Biochemist: The target is a winged helix-turn-helix transcriptional regulator from Spirochaetota, possibly just one domain: MSDASYLLKELISKFKLFSDETRLKIYSLLLIHPDGLFVCEISSLLAVPFYNVSKHLKELRKERLIEERRVGKYTLYFPIYENNKSDFNLLLKLIENLKDKIIDIPIYQIERIVENRSLSLNSLCKNVKDK

The starting binder is a nanobody, numbered sequentially like the target: EVQLVESGGGLVQAGGSLRLSCAASGSIASNHQEGWYRQAPGKQRVVVASIVNGILTFYSNSVKGRFTISRDNAKNTVYLQMNSLKPEDTAVYYCWLMESADNQYWGQGTQVTVSS

In silico complex, binder last:
């Protein structure tokens, strides 16, 4: 067991994960609204295509920074809050402290999109193009 | 295929107003998001305002309270009313539309220059 070698690889992995601007914004958005967001909500808030958001969420989930829960036919994503007993968590704490500046979105807009979630099946989360 | 045509850019003094228009031609899917990005010299293109299905509006912090996005469904046109303009708003403004299945369309861009 080489603790130093494992720590270096883990640190490199976390830096690579957050070297993508969109992925950093997605993670920050989930930290701002930890009760969870759907892919379509994230896509609308950031104006980023659905598949790009889905790809980044998969990467964040692989690194165990977020998890998902099925709600009806939709999947809710939210951050994992663990005890921060590892040196690896310093980068995550930095992002937590900066999340509001990273996303550049007024907080009320996040609340508004969640409030409208139950009012329309065809609004944000239902994308139908093809017939 | 969707085509987007911007108009309304120009030169304006700080504190002034401009209204950008973006007319869409072609068939647009029922679920869509459209809006405006801007790109200042040497910077990345960033979203400043958007509207989903003509109903839900979104703004960046830098333009909140000064810019208003709206849609005229009959004309298939999106407007950006820009008030209290600042030199920092100087940029090329791009109309943007995204449909389900991630089809994206961009206008050619219109220059907005705010003099101090």
């Amino acid at each position: 067991m080489s603790d130093a070698s494992y720590l270096l690889k883990e640190l490199i992995s976390k830096f690579k994960l957050f070297s993508d601007e969109t992925r950093l914004k997605i993670y920050s958005l989930l930290l701002i609204h930890p009760d969870g967001l759907f892919v379509c909500e994230i896509s609308s808030l950031l104006a980023v295509p659905f598949y790009n958001v889905s790809k980044h969420l998969k990467e964040l989930r692989k690194e165990r920074l977020i998890e998902e829960r099925r709600v009806g036919k939709y999947t809710l994503y939210f951050p994992i809050y663990e005890n921060n007993k590892s040196d690896f968590n310093l980068l995550l704490k930095l992002i937590e402290n900066l999340k509001d500046k990273i996303i550049d979105i007024p907080i009320y807009q996040i609340e508004r999109i969640v409030e409208n979630r139950s009012l329309s099946l065809n609004s944000l989360c239902k994308n139908v193009k093809d017939k | 295929e969707v085509q987007l045509v911007e108009s309304g850019g120009g030169l304006v003094q700080a504190g002034g107003s401009l209204r950008l228009s973006c007319a869409a031609s072609g068939s647009i899917a029922s679920n869509h998001q459209e809006g405006w990005y801007r790109q200042a010299p040497g910077k990345q293109r960033v979203v400043v305002a958007s509207i989903v299905n003509g109903i839900l509006t979104f703004y960046s912090n830098s333009v909140k309270g000064r810019f208003t996005i709206s849609r005229d469904n009959a004309k298939n046109t999106v407007y950006l009313q820009m008030n209290s303009l600042k030199p920092e708003d100087t940029a090329v403004y791009y109309c943007w539309l995204m449909e389900s299945a991630d089809n994206q369309y961009w206008g050619q861009g219109t220059q907005v220059t705010v003099s101090s």

Where does it sit?

Structural biologist: Its CDR2 lies against target helices carrying Ser44, Gln109, Arg112, Ile113 and Leu124, while CDR3 covers the target's Ala47 to Tyr51. All structures and binding changes here are computed, not measured.

Biochemist: In CDR2, Phe58 packs against target Ser44, Leu45, Gln109 and Ile113. Is p.Phe58Leu worth synthesizing for tighter binding?

Structural biologist: Likely yes; predicted binding improves, so it becomes the parent, on which further mutations are made. Leu58 keeps those contacts except Ile113, which the binder's Leu56 picks up. A smaller hydrophobic side chain may let this stretch settle better.

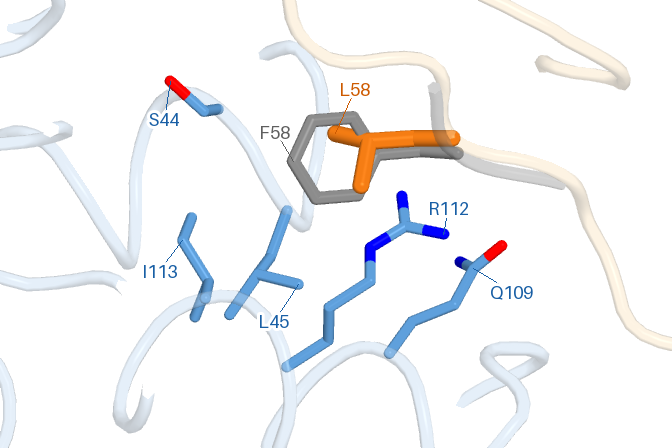
p.Phe58Leu beside target Ser44, Leu45, Gln109 and Ile113, with the old side chain gray, the new orange and target residues blue. Here and below, any dashes link polar atoms that lie close in one sampled model; the text follows the consensus of the predictions, so the two can differ.

Biochemist: In CDR3, Met98 touches target Val48 and Pro49, and Gln104 touches Pro49. Is binding impaired by p.Met98Arg+p.Gln104Lys?

Structural biologist: Yes, severely, in the prediction, and no reliable pose emerges. Two positive charges beside a nonpolar patch may be costly, though this design cannot separate them.

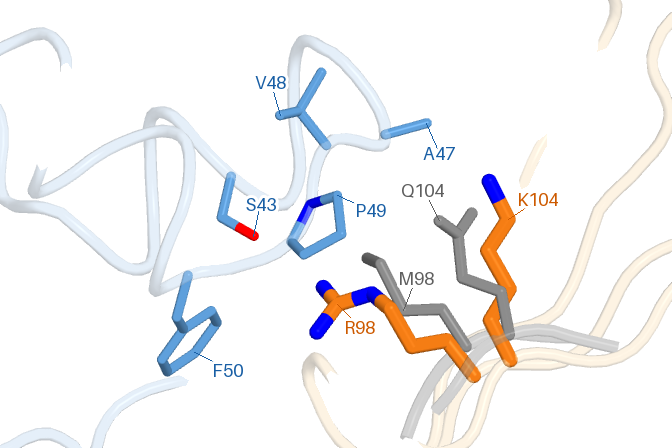
p.Met98Arg+p.Gln104Lys overlaid on the parent's pose near target Val48 and Pro49.

Biochemist: Would p.Met98Arg alone, at that same Val48 and Pro49 contact, hurt?

Structural biologist: Yes, it's predicted to hurt badly, again leaving placement uncertain. Arginine suffices for the loss in this parent, perhaps because nothing offsets losing methionine's packing.

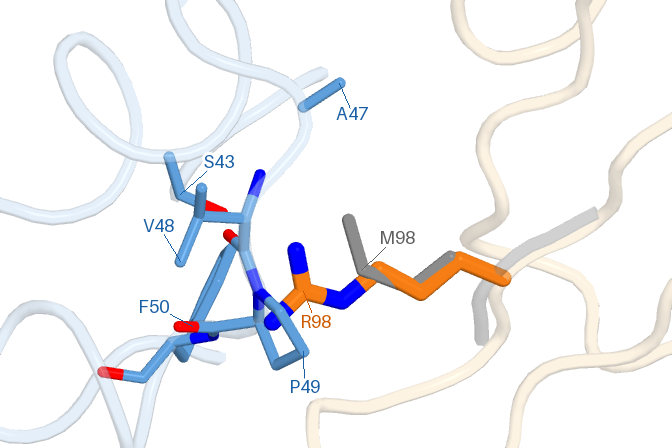
p.Met98Arg overlaid on the parent's pose near target Ser43, Val48 and Pro49.

Biochemist: Leu58 contacts target Ser44, Leu45 and Gln109, and Tyr59's backbone hydrogen-bonds to Gln109. Good or bad: p.Leu58Phe+p.Tyr59His?

Structural biologist: Very bad, as modelled, with no dependable pose. The starting binder docks with Phe58, so histidine probably adds to the damage.

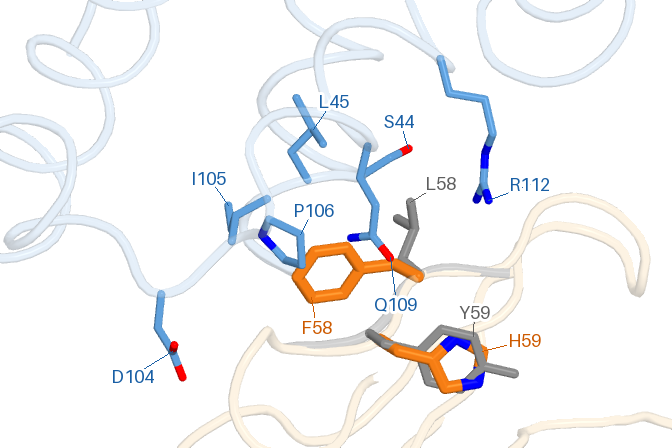
p.Leu58Phe+p.Tyr59His overlaid on the parent's pose near target Leu45, Pro106 and Gln109.

Biochemist: Thr57's backbone bonds to target Arg112, and Met98 rests on Val48 and Pro49. Is p.Thr57Tyr+p.Met98Asn worth making?

Structural biologist: No, it's expected to bind worse. Tyr57 loses the bond and only grazes target Gln109, while Asn98 just brushes Ser43, Val48 and Pro49. Binder Leu58 also leaves Ser44 and Leu45. Either mutation could be loosening the fit.

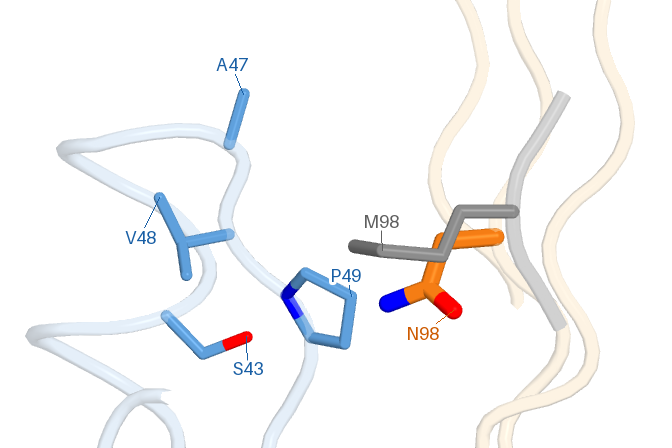
p.Met98Asn beside target Ser43, Val48 and Pro49.

Biochemist: Binder Gln104 leans on target Pro49. Is binding impaired by p.Gln104Phe?

Structural biologist: Yes, predicted binding drops. The ring touches target Ala47 as well as Pro49, but the pose shifts, and binder Tyr37 and Asn53 lose their bonds to the Ala47 and Ser123 backbones. The new contacts apparently don't repay that.

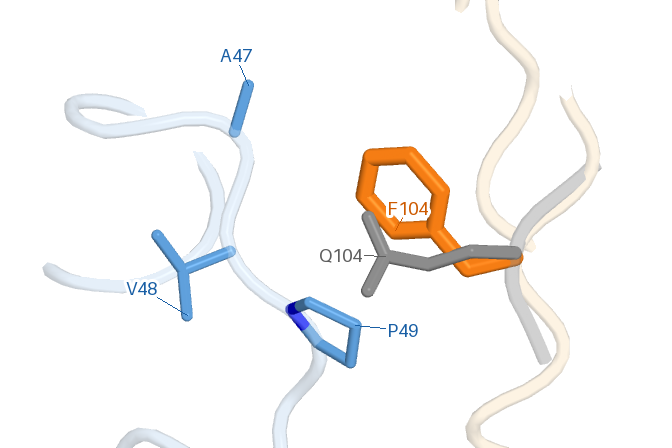
p.Gln104Phe beside target Ala47 and Pro49, with the parent overlaid on the new pose.

Biochemist: Leu56 contacts target Ile113, and Leu58 contacts Ser44, Leu45 and Gln109. Would p.Leu56Val+p.Leu58His hurt?

Structural biologist: Yes, heavily, by prediction; the binder finds no convincing position. Shortening one leucine and making the other polar plausibly undermines their hydrophobic packing.

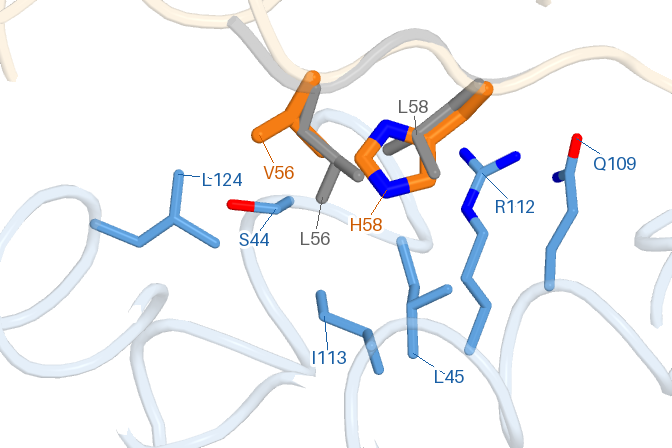
p.Leu56Val+p.Leu58His overlaid on the parent's pose near target Leu45, Gln109 and Ile113.

Biochemist: Changing only the leucine on target Ile113, good or bad: p.Leu56Ala?

Structural biologist: Very bad for predicted binding, with no trustworthy pose. Alanine is probably too short to reach Ile113, suggesting that Leu56 is an anchor.

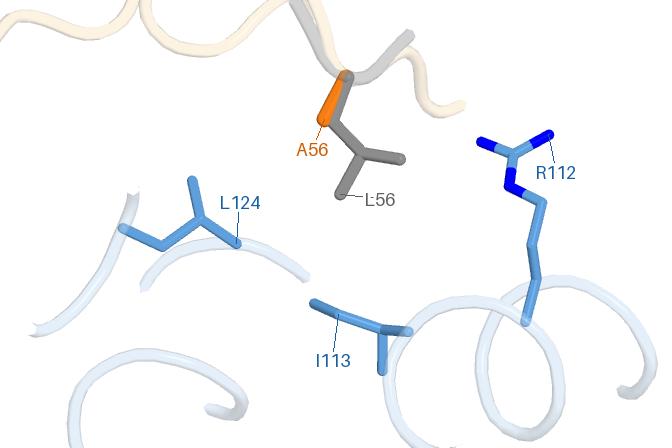
p.Leu56Ala overlaid on the parent's pose near target Arg112, Ile113 and Leu124.

Biochemist: Val52 touches target Leu124, and Tyr59 has its backbone bond to Gln109. Is p.Val52Ile+p.Tyr59His worth synthesizing?

Structural biologist: No, the model has it binding worse. Both contacts survive, but binder Asn53 loses its bond to target Ser123, and Leu58 loses Ser44. CDR2 may sit less well, through either mutation.

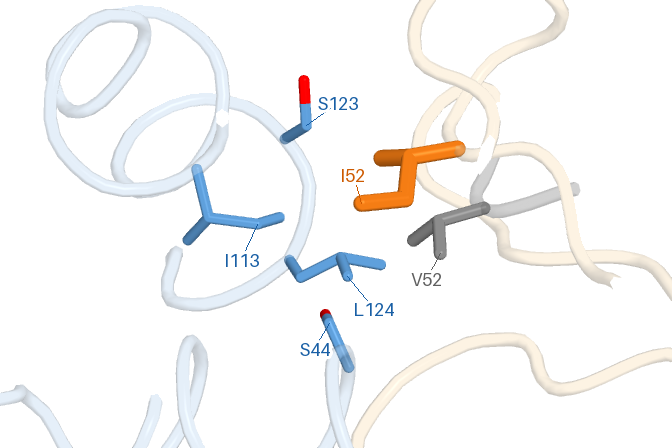
p.Val52Ile beside target Ser44, Ser123 and Leu124.

Biochemist: At that same Gln109 bond, is binding impaired by p.Tyr59Phe?

Structural biologist: No, it's predicted to be preserved, though without a gain the parent stays. The bond remains, and binder Leu56 adds contact with target Arg112. Since the bond comes from the backbone, the hydroxyl seems dispensable.

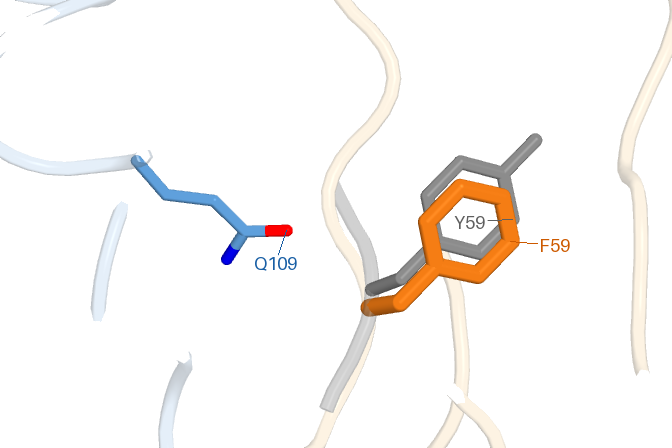
p.Tyr59Phe beside target Gln109.

Biochemist: In CDR1, Asn31 only skims target Ser123, Leu124 and Asn127. Would p.Asn31Asp hurt?

Structural biologist: No, likely no real effect on computed binding. Asp31 rests against Ser123 but makes no salt bridge, so the charge seems to matter little at this edge.

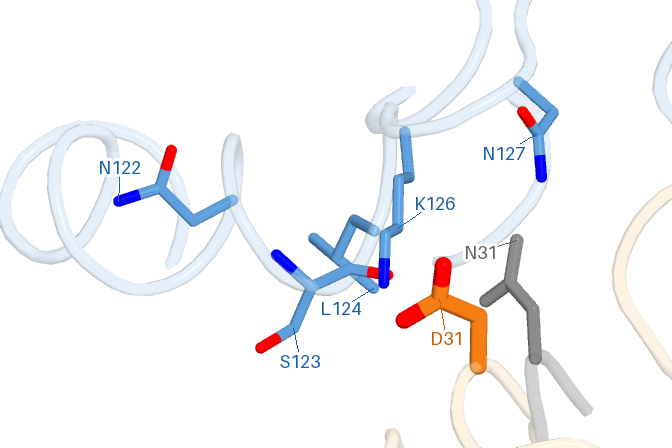
p.Asn31Asp beside target Ser123, Leu124 and Asn127.

Biochemist: Thr57 bonds to target Arg112, and Leu58 meets Ser44, Leu45 and Gln109. Good or bad: p.Thr57Ala+p.Leu58Phe?

Structural biologist: Bad, as predicted. Ala57 keeps the backbone bond and Phe58 regains target Ile113, so the contacts don't explain it. It fits the earlier preference for Leu58, though alanine may contribute.

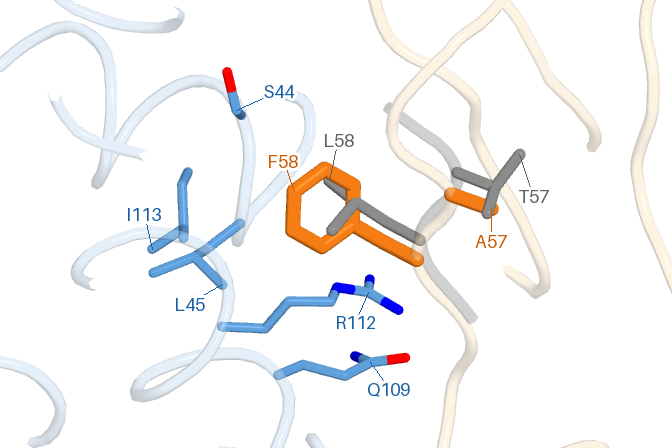
p.Thr57Ala+p.Leu58Phe beside target Leu45, Gln109, Arg112 and Ile113.

Biochemist: Thr57 and Tyr59 hold target Arg112 and Gln109 through backbone bonds. Is p.Thr57Asp+p.Tyr59Trp worth making?

Structural biologist: No, predicted binding is far worse, and the placement is unreliable. Aspartate might seem a partner for Arg112, but either its charge or tryptophan's bulk could disturb this strand.

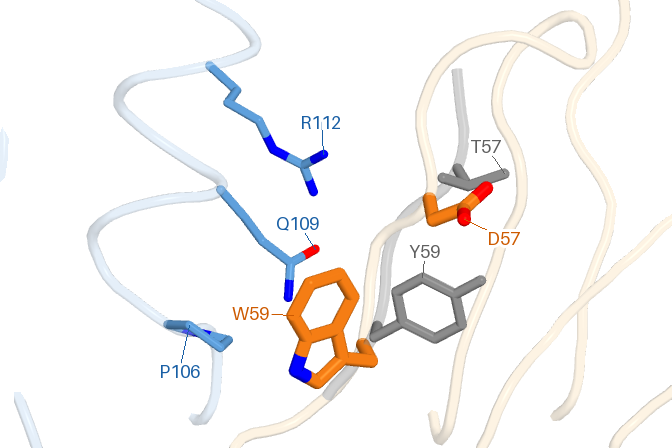
p.Thr57Asp+p.Tyr59Trp near target Pro106, Gln109 and Arg112.

Biochemist: His32 in CDR1 has no steady target contact, and Met98 packs against target Val48 and Pro49. Is binding impaired by p.His32Phe+p.Met98Arg?

Structural biologist: Not at all; it's predicted to be enhanced, and this becomes the parent. Phe32 packs against target Phe50 and Val128, while Arg98 hydrogen-bonds to Ser43's side chain and backbone. Binder Asn53 also gains a bond to the target's Leu124 backbone.

Arg98 alone is very damaging, so its effect depends on Phe32, whose hydrophobic contact may steady a pose where arginine finds partners. There is no design with Phe32 alone to show whether arginine adds anything.

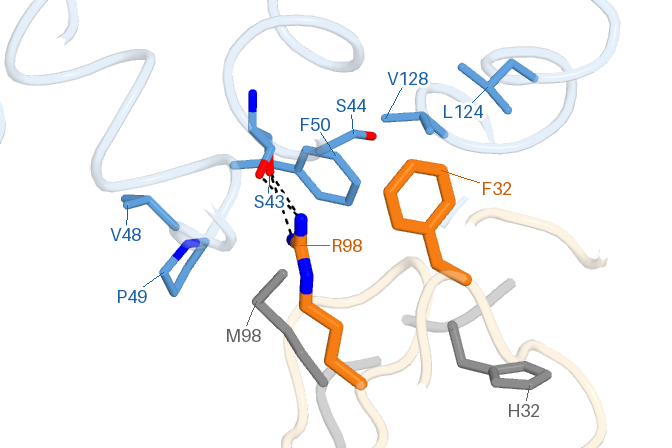
p.His32Phe+p.Met98Arg beside target Ser43, Phe50 and Val128.

Biochemist: Trp96 sits on target Ala47. Asp102 touches target Pro49, Phe50 and Tyr51, bonding to the backbones of the latter two. Would p.Trp96Thr+p.Asp102Ile hurt?

Structural biologist: Yes, a large loss is predicted, with no credible pose. Isoleucine cannot make aspartate's hydrogen bonds, and threonine offers far less surface than tryptophan; either could be responsible.

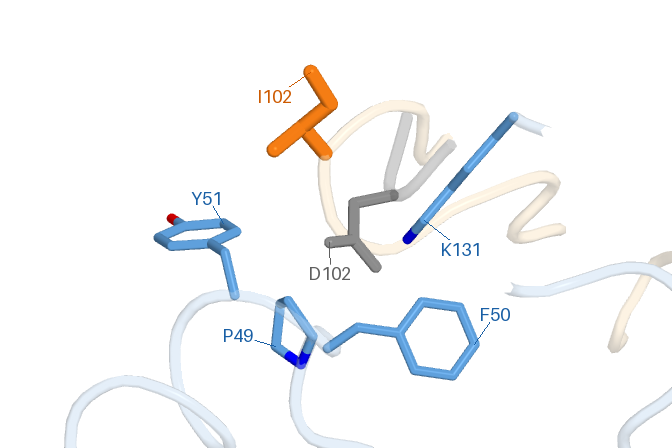
p.Asp102Ile overlaid on the parent's pose near target Pro49, Phe50 and Tyr51.

Biochemist: Back to Thr57 on target Arg112, and Leu58 on Ser44, Leu45 and Gln109. Good or bad: p.Thr57Trp+p.Leu58Val?

Structural biologist: Very bad, in the model, and the pose is unresolved. Tryptophan may crowd the strand, or valine may fall short of leucine's contacts.

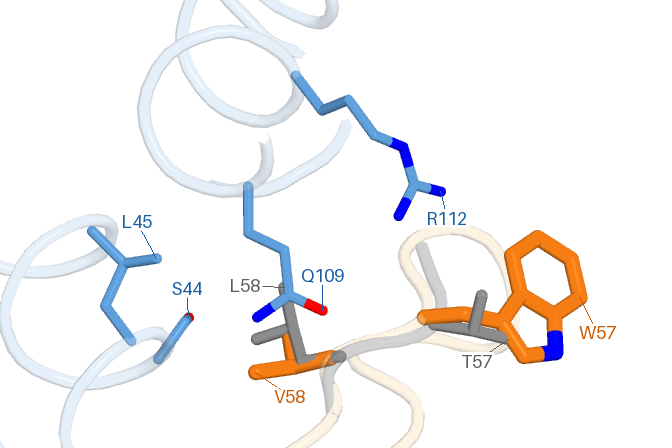
p.Thr57Trp+p.Leu58Val overlaid on the parent's pose near target Leu45, Gln109 and Arg112.

Biochemist: Gln33 in CDR1 hydrogen-bonds to the target's Ser44 backbone. Is p.Gln33Ser worth synthesizing?

Structural biologist: No, it's expected to bind far worse and has no settled position. Serine is also polar, but probably too short to span that gap.

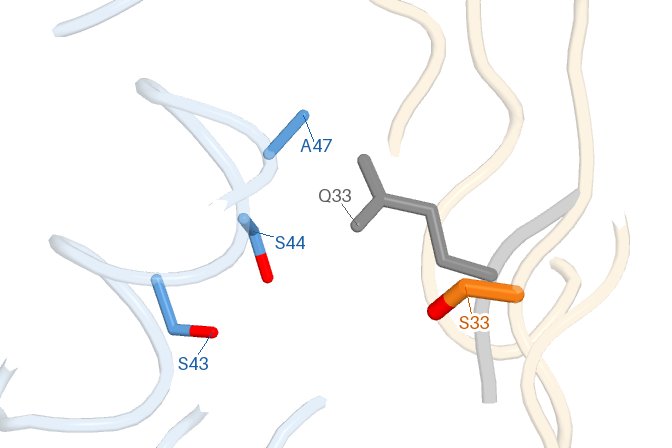
p.Gln33Ser overlaid on the parent's pose near target Ser43, Ser44 and Ala47.

Biochemist: Tyr59 still bonds to target Gln109. Is binding impaired by p.Tyr59Trp alone?

Structural biologist: Yes, predicted binding falls sharply. Trp59 keeps the bond and packs against target Pro106, Tyr108 and Gln109, but the pose shifts. Binder Phe32 loses target Phe50 and Val128, and Val52 loses Ser44. The larger ring seems to gain local contact at the expense of distant packing.

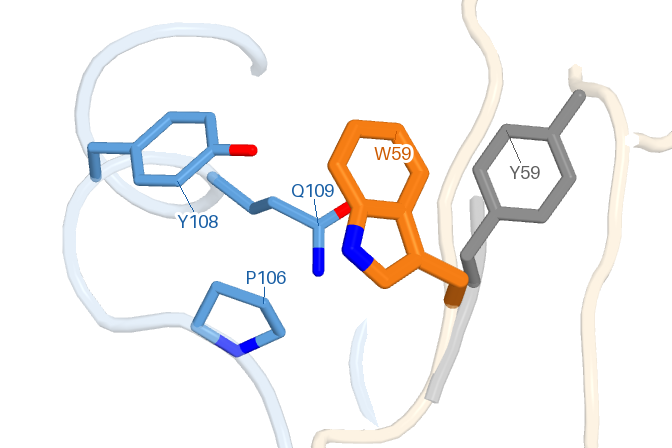
p.Tyr59Trp beside target Pro106, Tyr108 and Gln109.

Biochemist: Which design comes out best?

Structural biologist: It is p.His32Phe+p.Phe58Leu+p.Met98Arg, predicted to bind far better than the start, with moderate confidence in its interface: EVQLVESGGGLVQAGGSLRLSCAASGSIASNFQEGWYRQAPGKQRVVVASIVNGILTLYSNSVKGRFTISRDNAKNTVYLQMNSLKPEDTAVYYCWLRESADNQYWGQGTQVTVSS

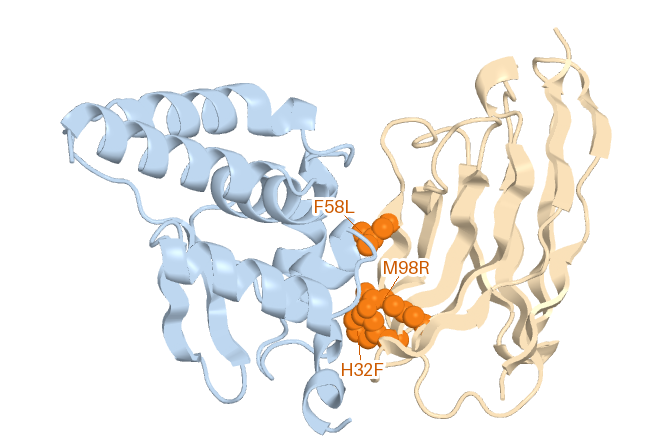
The whole final complex, with the target pale blue, the binder pale orange and the mutated side chains as orange spheres.

Biochemist: So what does this target want from a binder?

Structural biologist: The predictions favor well-fitted hydrophobic side chains: Leu56 against target Ile113 and Leu124, Leu58 against Ser44, Leu45 and Gln109, and Phe32 against Phe50 and Val128. They favor Arg98, bonding to target Ser43, only alongside Phe32.

They also favor polar groups that reach the target's backbone, particularly the long Gln33 at Ser44. The binder's Tyr37, Asn53 and Asp102 make similar bonds, and Trp96 covers target Ala47, though none of these is mutated alone. Binder positions 57 and 59 use their own backbones to hold target Arg112 and Gln109; threonine suits the first, and tyrosine or phenylalanine the second.

They argue against shortening the binder's Leu56 or Gln33, and against tryptophan at its position 59 or phenylalanine at 104, where extra contact comes with a shifted pose and weaker predicted binding.